Client: What chemical problem does this site pose for a binder?

Consultant: The target, a carboxymuconolactone decarboxylase-like domain-containing protein, presents a mostly helical surface where aliphatic and aromatic side chains lie among serines, glycines and charged residues. A binder has to cover the greasy parts without stranding polar groups away from water. Every structure and binding effect discussed here is computed, with no measurement behind it.

Client: The target sequence is: MVDFTLHTPETAPDGASERLAAAQKSLGFVPSLWAIQAEAPALLEGYQTLAAIFDKTSFTATERQTVMITVNFDNECTFCMAAHTGIAKSQGVPDDVIEALRNDTPLPDAKLEALRRFTRAVVTTRGWVEDSDVEAFLAAGYGRQQVLEVILGVGLKVLSNYTNHVADTPLNEAFQTFAWTKPSAQAAE

The starting minibinder, 67 residues long, is: SLRYDPSSPFDRALLRAAQIVYGEDAEGIRAFFAEFSAAMPLFRTLFREAGGDAERFREALRRVSRI

The predicted pose of the binder on its target:
């Protein structure tokens, strides 16, 4: 297995060291995802930039986390599921929504369920959704803007999910209480 | 502990900073902390690194949201 360096501000390549230093200073730790991505400064910068852009979409915090956690669930990214559980709670996303997303059980709001369903369709088909998928999403009260903003969120989480899969990213201490295993894998144990 | 501790000077300072960040009164923040108690270790970590400063705590919350 090829090992990837868990970079620090001191070991990171030029172009990434300051991003890790800023994380250490403001968070008290370097997120392991960012520490790995720092091997390729363009990836770390691209990821942080897209994350900031996604925060500015038309979606609410609950909707943004619904999109992102759905991607994490379907791509089976345990690091991102744990991190986004903690982040969603800090943003005031209701616990029943978070639990439904983690366990793939019905969401309490039909509009959020439509958002999860469309996001899942995009992820699982790699963008080859059926016309009826788009129509159902629009009928739930979303628009073409939100179709495209879902795609932005999917792309964002692919950058993190795939990094974590390829590099076997370790879970930071700060996120251990939110550790996650996909429910079917939990049941098999 | 996952619970807000009113006897802790640190937790009381955290509550005051959260009032500024979330725009809620003390009762509202205590209810928020109770509802989202699993996140208390994260809030304490971010607030400790903020040095007790509400604006640095706000920035930390914004930055962590981008992980």
């Amino acid at each position: 297995m090829v090992d990837f360096t868990l970079h620090t501000p001191e070991t990171a390549p030029d172009g990434a060291s300051e991003r890790l230093a800023a994380a250490q200073k403001s968070l008290g730790f370097v997120p392991s995802l960012w520490a790995i991505q720092a091997e390729a400064p363009a990836l770390l910068e691209g990821y942080q930039t897209l994350a900031a852009i996604f925060d500015k979409t038309s979606f609410t915090a609950t909707e943004r986390q619904t999109v992102m956690i759905t991607v994490n669930f379907d791509n089976e990214c345990t690091f991102c599921m744990a991190a986004h559980t903690g982040i969603a709670k800090s943003q005031g996303v209701p616990d029943d929504v978070i639990e439904a997303l983690r366990n793939d059980t019905p969401l309490p709001d039909a509009k959020l369920e439509a958002l999860r369903r469309f996001t899942r369709a995009v992820v699982t088909t790699r963008g080859w959704v059926e016309d009826s998928d788009v129509e159902a999403f629009l009928a739930a009260g979303y628009g073409r803007q939100q179709v495209l903003e879902v795609i932005l969120g999917v792309g964002l989480k692919v950058l993190s999910n795939y990094t974590n899969h390829v590099a076997d990213t370790p879970l930071n201490e700060a996120f251990q209480t939110f550790a996650w295993t996909k429910p079917s894998a939990q049941a098999a144990e | 502990s996952l619970r807000y501790d009113p006897s802790s000077p640190f937790d009381r300072a955290l509550l005051r900073a959260a009032q500024i960040v979330y725009g809620e009164d003390a009762e509202g923040i205590r209810a928020f902390f109770a509802e989202f108690s699993a996140a208390m270790p994260l809030f304490r970590t971010l607030f400790r690194e903020a040095g007790g400063d509400a604006e640095r705590f706000r920035e930390a919350l914004r930055r962590v949201s981008r992980i």

What does L61F, in the binder's fourth helix, do?

Consultant: It is predicted to be deleterious relative to the start. L61 only grazes the target's S90, and with phenylalanine there the complex cannot be modelled confidently, so there are no new contacts to explain the result.

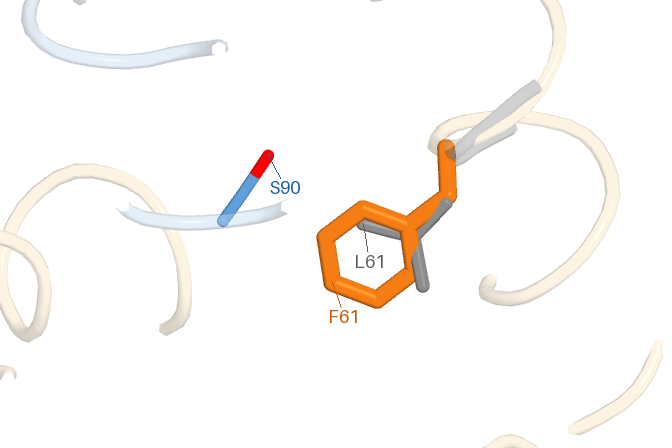
L61F is shown near the target's S90, with the old side chain gray, the new one orange and target residues blue. Here and below, any dashes link polar atoms that lie close in one sampled model; some don't hold up in repeat predictions, and the text doesn't count them.

Client: What about I67L, at the binder's C-terminus?

Consultant: This too is predicted to be deleterious. I67 rests against the target's P31, W34 and F175, and its backbone hydrogen-bonds to the target's Y47. The leucine design has no reliable placement. Since the two side chains are isomers, shape may matter here beyond hydrophobicity.

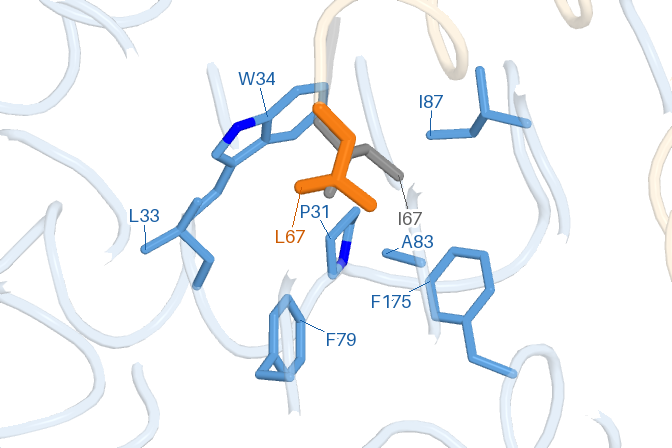
I67L is shown among target residues including P31, W34 and F175.

Client: And A39F, in the third helix?

Consultant: A deleterious effect is predicted. A39 lies just within reach of the target's K89 and F178. A ring might crowd them, but the binder's position becomes too uncertain to tell.

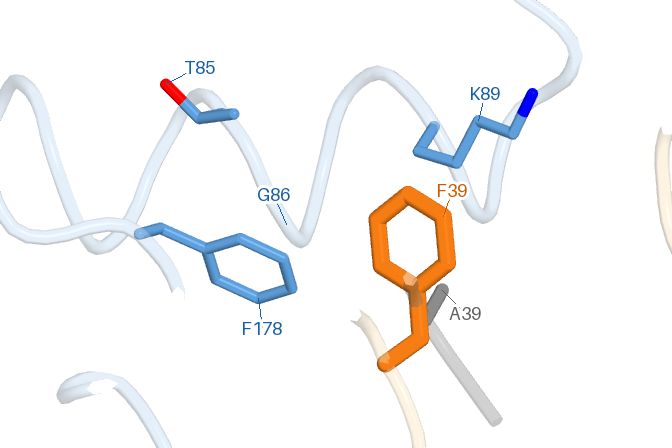
A39F appears with the target's T85, G86, K89 and F178.

Client: How does A38W fare, one position earlier?

Consultant: It is predicted to be deleterious as well. A38 sits against the target's K89 and F178, and replacing its methyl with a bulky indole leaves no trustworthy model of the complex.

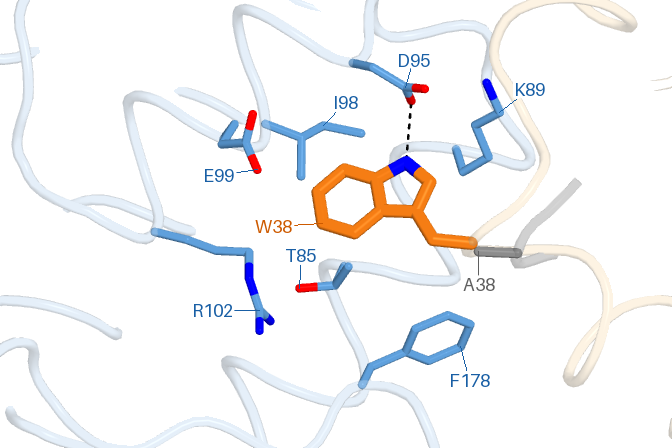
A38W is drawn with target residues including K89, D95 and F178.

Client: What happens with R56W, in the fourth helix?

Consultant: The mutation is predicted to be strongly deleterious. R56 merely brushes the target's K25, and the tryptophan design has no dependable binding geometry. So faint a contact does not explain so large a loss. The start remains the running best.

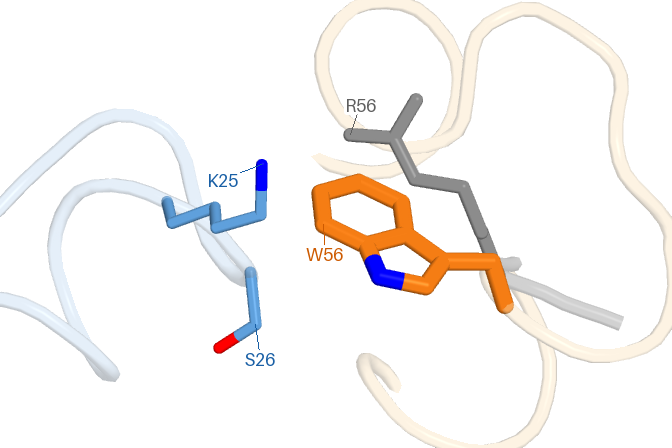
R56W is shown beside the target's K25 and S26.

Client: What does A38D do?

Consultant: It is predicted to be strongly beneficial, and this design becomes the running best. Aspartate keeps alanine's contacts with the target's K89 and F178 and adds a salt bridge to that lysine. The binder's L42 also comes to rest on the target's G86 and F175. Taken with A38W, this suggests that the position rewards a compact side chain of complementary charge more than added bulk.

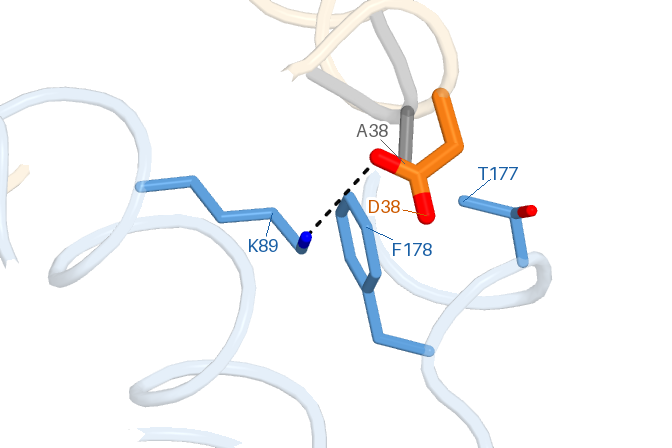
A38D appears with the target's K89, T177 and F178.

Client: With D38 carried forward, how does V64F in the fourth helix compare?

Consultant: The prediction is beneficial, so F64 joins D38 in the running best. Valine touches the target's L27, whereas phenylalanine reaches its G86, I87, S90 and F175. Glycine leaves an open spot on a helix surface, which plausibly suits a flat ring. The gain comes even though the binder's L42 loses its new contacts and its F32 comes away from the target's G92.

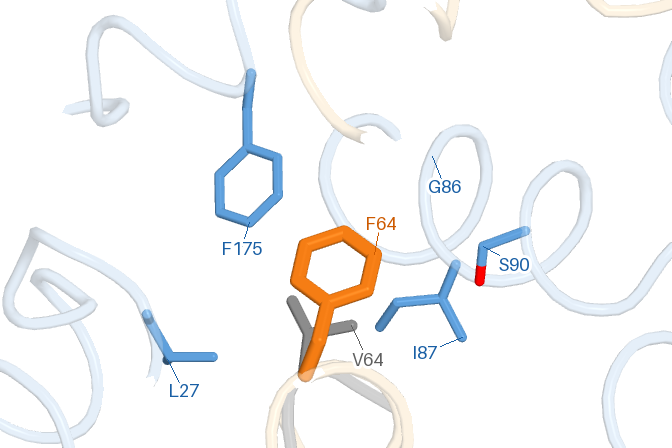
V64F is shown with the target's L27, G86, I87, S90 and F175.

Client: What about F32D, in the second helix?

Consultant: That is predicted to be strongly deleterious. In the running best, F32 only skims the target's K89, S90 and G92. Aspartate holds no lasting contact, and the binder's F36 loses the target's D95, although its R63 gains a hydrogen bond to the target's S26. These shifts seem small for the outcome. The ring may support the binder's own fold, but that is an inference.

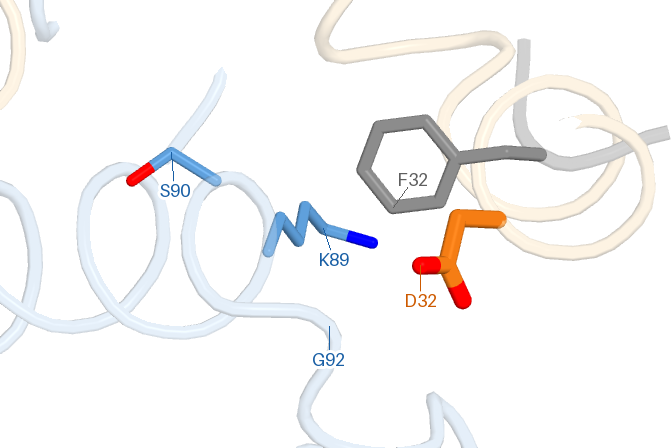
F32D is drawn near the target's K89, S90 and G92.

Client: And I67V?

Consultant: It is predicted to be neutral, and the running best keeps I67. Valine preserves the contacts with the target's P31, W34 and F175, along with the backbone hydrogen bond to its Y47. Valine and isoleucine both branch at the beta carbon, which may be why this swap is tolerated and leucine, in the starting design, is not.

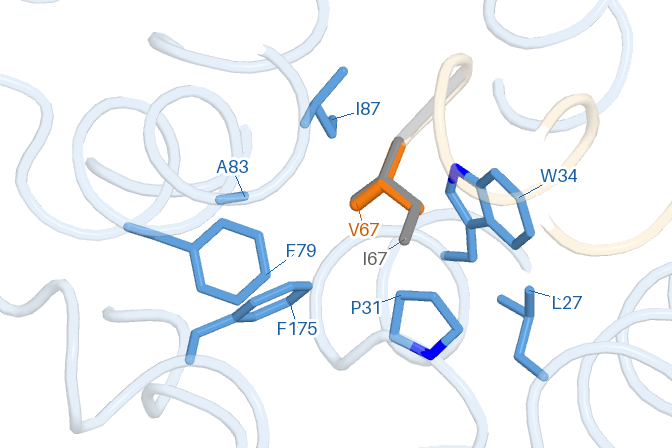
I67V appears among target residues including P31, W34 and F175.

Client: How does F43L, in the third helix, turn out?

Consultant: Leucine is predicted to be deleterious here. F43 lies against the target's S90, which the smaller side chain hardly reaches. New contacts elsewhere, including the binder's F32 with the target's G92 and the binder's F36 with the target's P94, apparently do not make up for the ring.

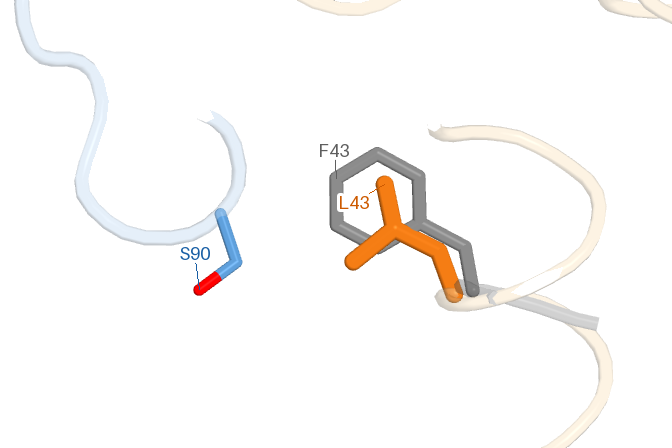
F43L is shown beside the target's S90.

Client: What does E49A do, further along that helix?

Consultant: It is predicted to be beneficial, and the running best now carries D38, F64 and A49. Glutamate touches the target's L27 and G28, while alanine touches only L27. A carboxylate is costly to shield from water without a partner, so a methyl may suit this leucine better. Other shifts could contribute: the binder's L42 regains the target's G86, while the binder's I67 loses the target's F175.

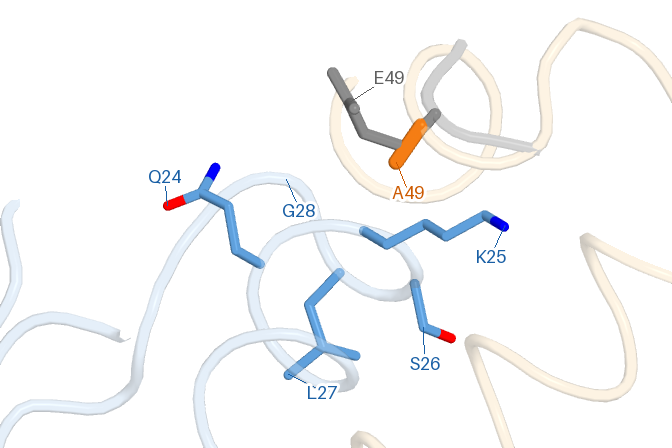
E49A is drawn with the target's Q24, K25, S26, L27 and G28.

Client: And R63L, in the fourth helix?

Consultant: A neutral effect is predicted, so R63 stays. Arginine lies along the target's A22, S26, L27 and W34. Leucine keeps L27 and W34, and the binder's I67 recovers the target's F175. This suggests that much of arginine's contribution comes from nonpolar packing, which leucine can also supply.

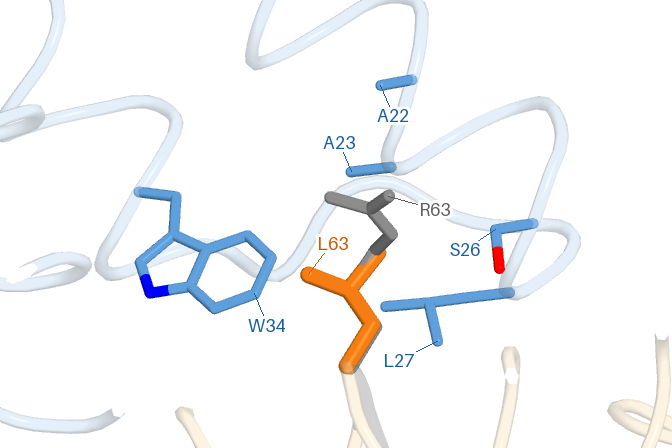
R63L appears with the target's A22, A23, S26, L27 and W34.

Client: What about F36E, in the loop before the third helix?

Consultant: The mutation is predicted to be deleterious. F36 covers the target's K89, G92 and D95. Glutamate forms a salt bridge with K89, but gives up the other packing and brings its negative charge close to D95. That repulsion and the lost coverage probably outweigh pairing with a lysine that the binder's D38 already engages.

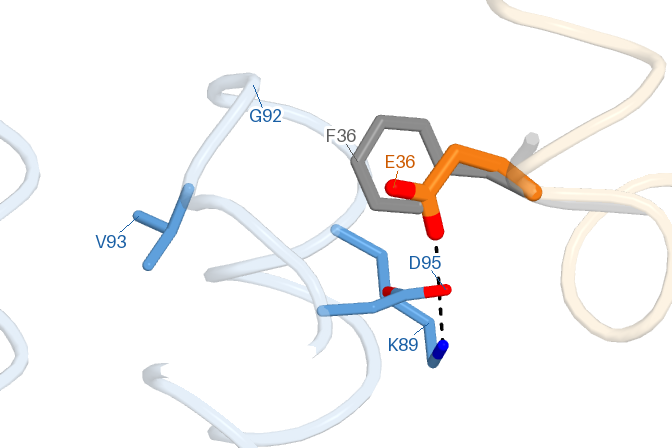
F36E is shown with the target's K89, G92, V93 and D95.

Client: How does T45I, in the third helix, compare?

Consultant: It is predicted to be neutral and is not carried forward. Threonine makes only glancing contact with the target's L27 and F29, whereas isoleucine settles against its F29 and A174. The closer packing brings no clear advantage, and the contacts do not show why.

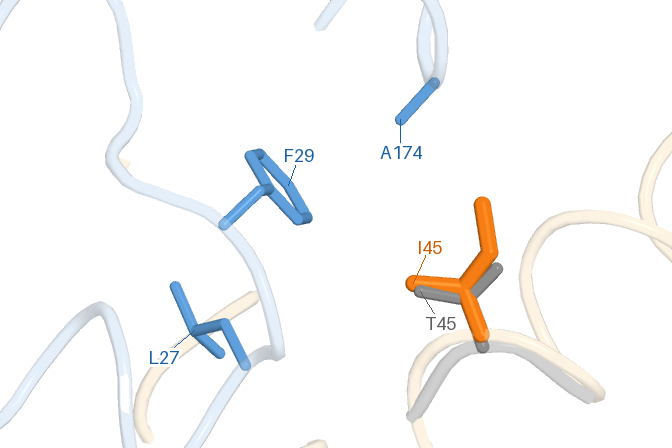
T45I is drawn beside the target's L27, F29 and A174.

Client: What happens with Y22S, in the first helix?

Consultant: The prediction is strongly deleterious. Y22 hydrogen-bonds to the backbone of the target's S90, while serine keeps no stable contact with the target. It also has a hydroxyl, but is presumably too short to deliver it. The binder's D38 loses the target's F178 as well, and contacts gained by the binder's F32 and I67 do not compensate.

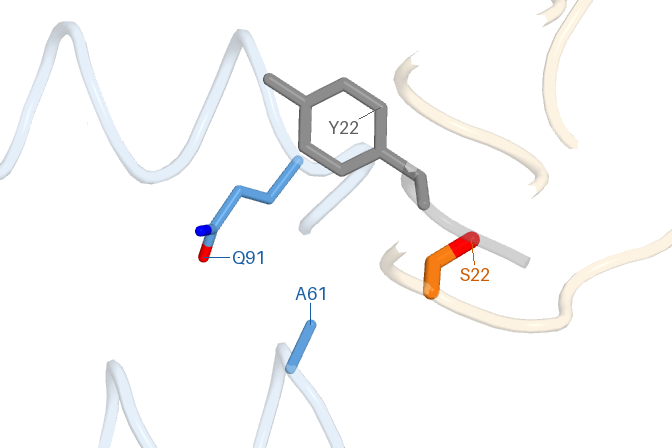
Y22S is shown with the target's A61 and Q91, with the old binder superimposed on the new pose.

Client: And I67W?

Consultant: Tryptophan is predicted to be strongly deleterious. In the running best, I67 touches the target's P31 and W34. The indole keeps P31, leaves W34 and reaches the target's F79, A83, H84, I87 and F175, with the backbone hydrogen bond intact. The binder's third helix gains contacts too, but its R63 loses the target's W34 and its R66 loses the target's A51. The large ring may be displacing the end of the fourth helix, so touching more of the target need not mean fitting it better.

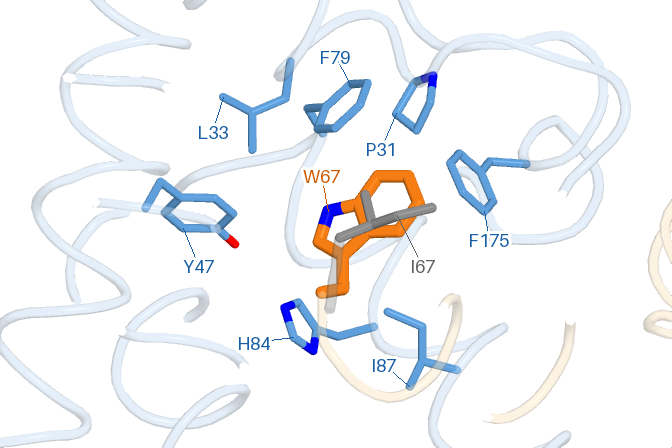
I67W appears among target residues including P31, Y47, F79, H84 and F175.

Client: What does F64H do?

Consultant: It is predicted to be deleterious. Of the target's G86, I87, S90 and F175, all touched by phenylalanine, histidine retains only I87, although the binder's F32, T45 and R63 pick up contacts. Since valine also fares worse than phenylalanine, this patch seems to favor a side chain that is both large and nonpolar.

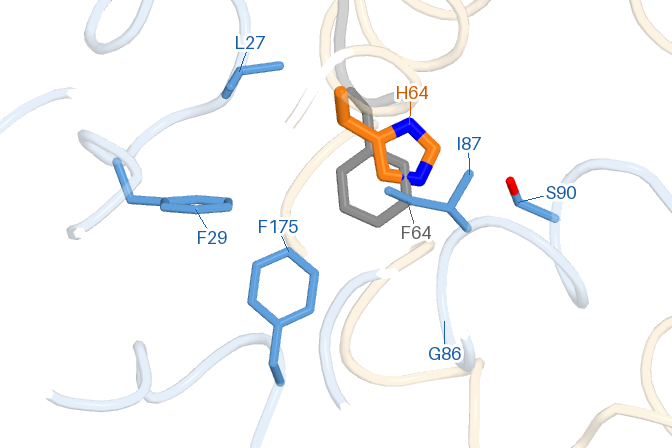
F64H is drawn with target residues including G86, I87, S90 and F175.

Client: How does L46M, in the third helix, fare?

Consultant: A deleterious effect is predicted. Both side chains meet the target's L27, but with methionine the binder's A49 loses that leucine and its L42 loses the target's G86. Meanwhile the binder's T45 reaches the target's G28, and the binder's S65 hydrogen-bonds to the target's D55. The longer, more flexible side chain may seat the helix less well.

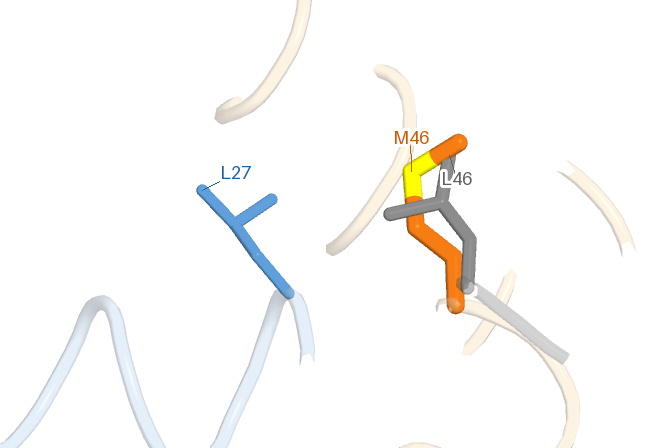
L46M is shown beside the target's L27.

Client: Which design is best overall?

Consultant: The one carrying A38D, V64F and E49A. Together these mutations are predicted to be strongly beneficial relative to the start, and the interface is modelled with confidence.

Its sequence is: SLRYDPSSPFDRALLRAAQIVYGEDAEGIRAFFAEFSDAMPLFRTLFRAAGGDAERFREALRRFSRI

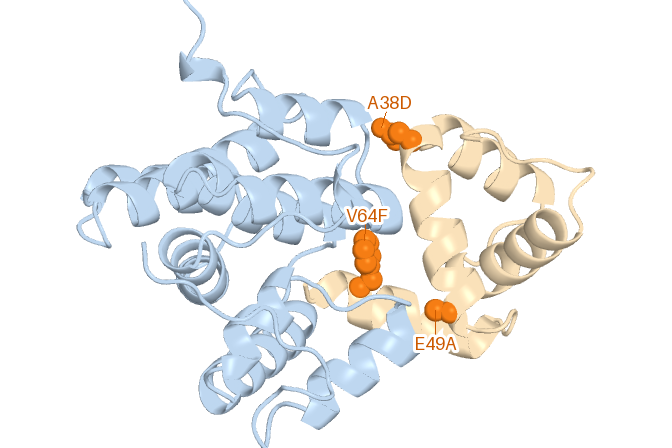
The whole final complex is shown with the target pale blue, the binder pale orange and the side chains that differ from the start as orange spheres.

Client: So what does this target want from a binder?

Consultant: Around the target's K89 and S90, the predictions favor a short acid surrounded by aromatic rings. On the binder, D38 pairs with the lysine, Y22 reaches the serine's backbone, and F36 and F43 supply packing. The binder's F64 spans the target's G86, I87, S90 and F175, and its F32 is preferred over aspartate despite little direct contact.

Beside the target's L27, they favor nonpolar binder residues, with leucine at 46 and alanine at 49, while position 63 accepts arginine or leucine. Against the target's P31 and W34, binder position 67 does best with beta-branched isoleucine or valine. The binder's R66 forms a salt bridge with the target's D55, though no mutation tests its worth.

The predictions disfavor large aromatics at binder positions 38, 39, 56, 61 and 67, smaller or more polar replacements for the binder's interface rings, and acids placed against the target's L27 or near its D95. Matching local shape and charge appears to count for more than simply adding contacts.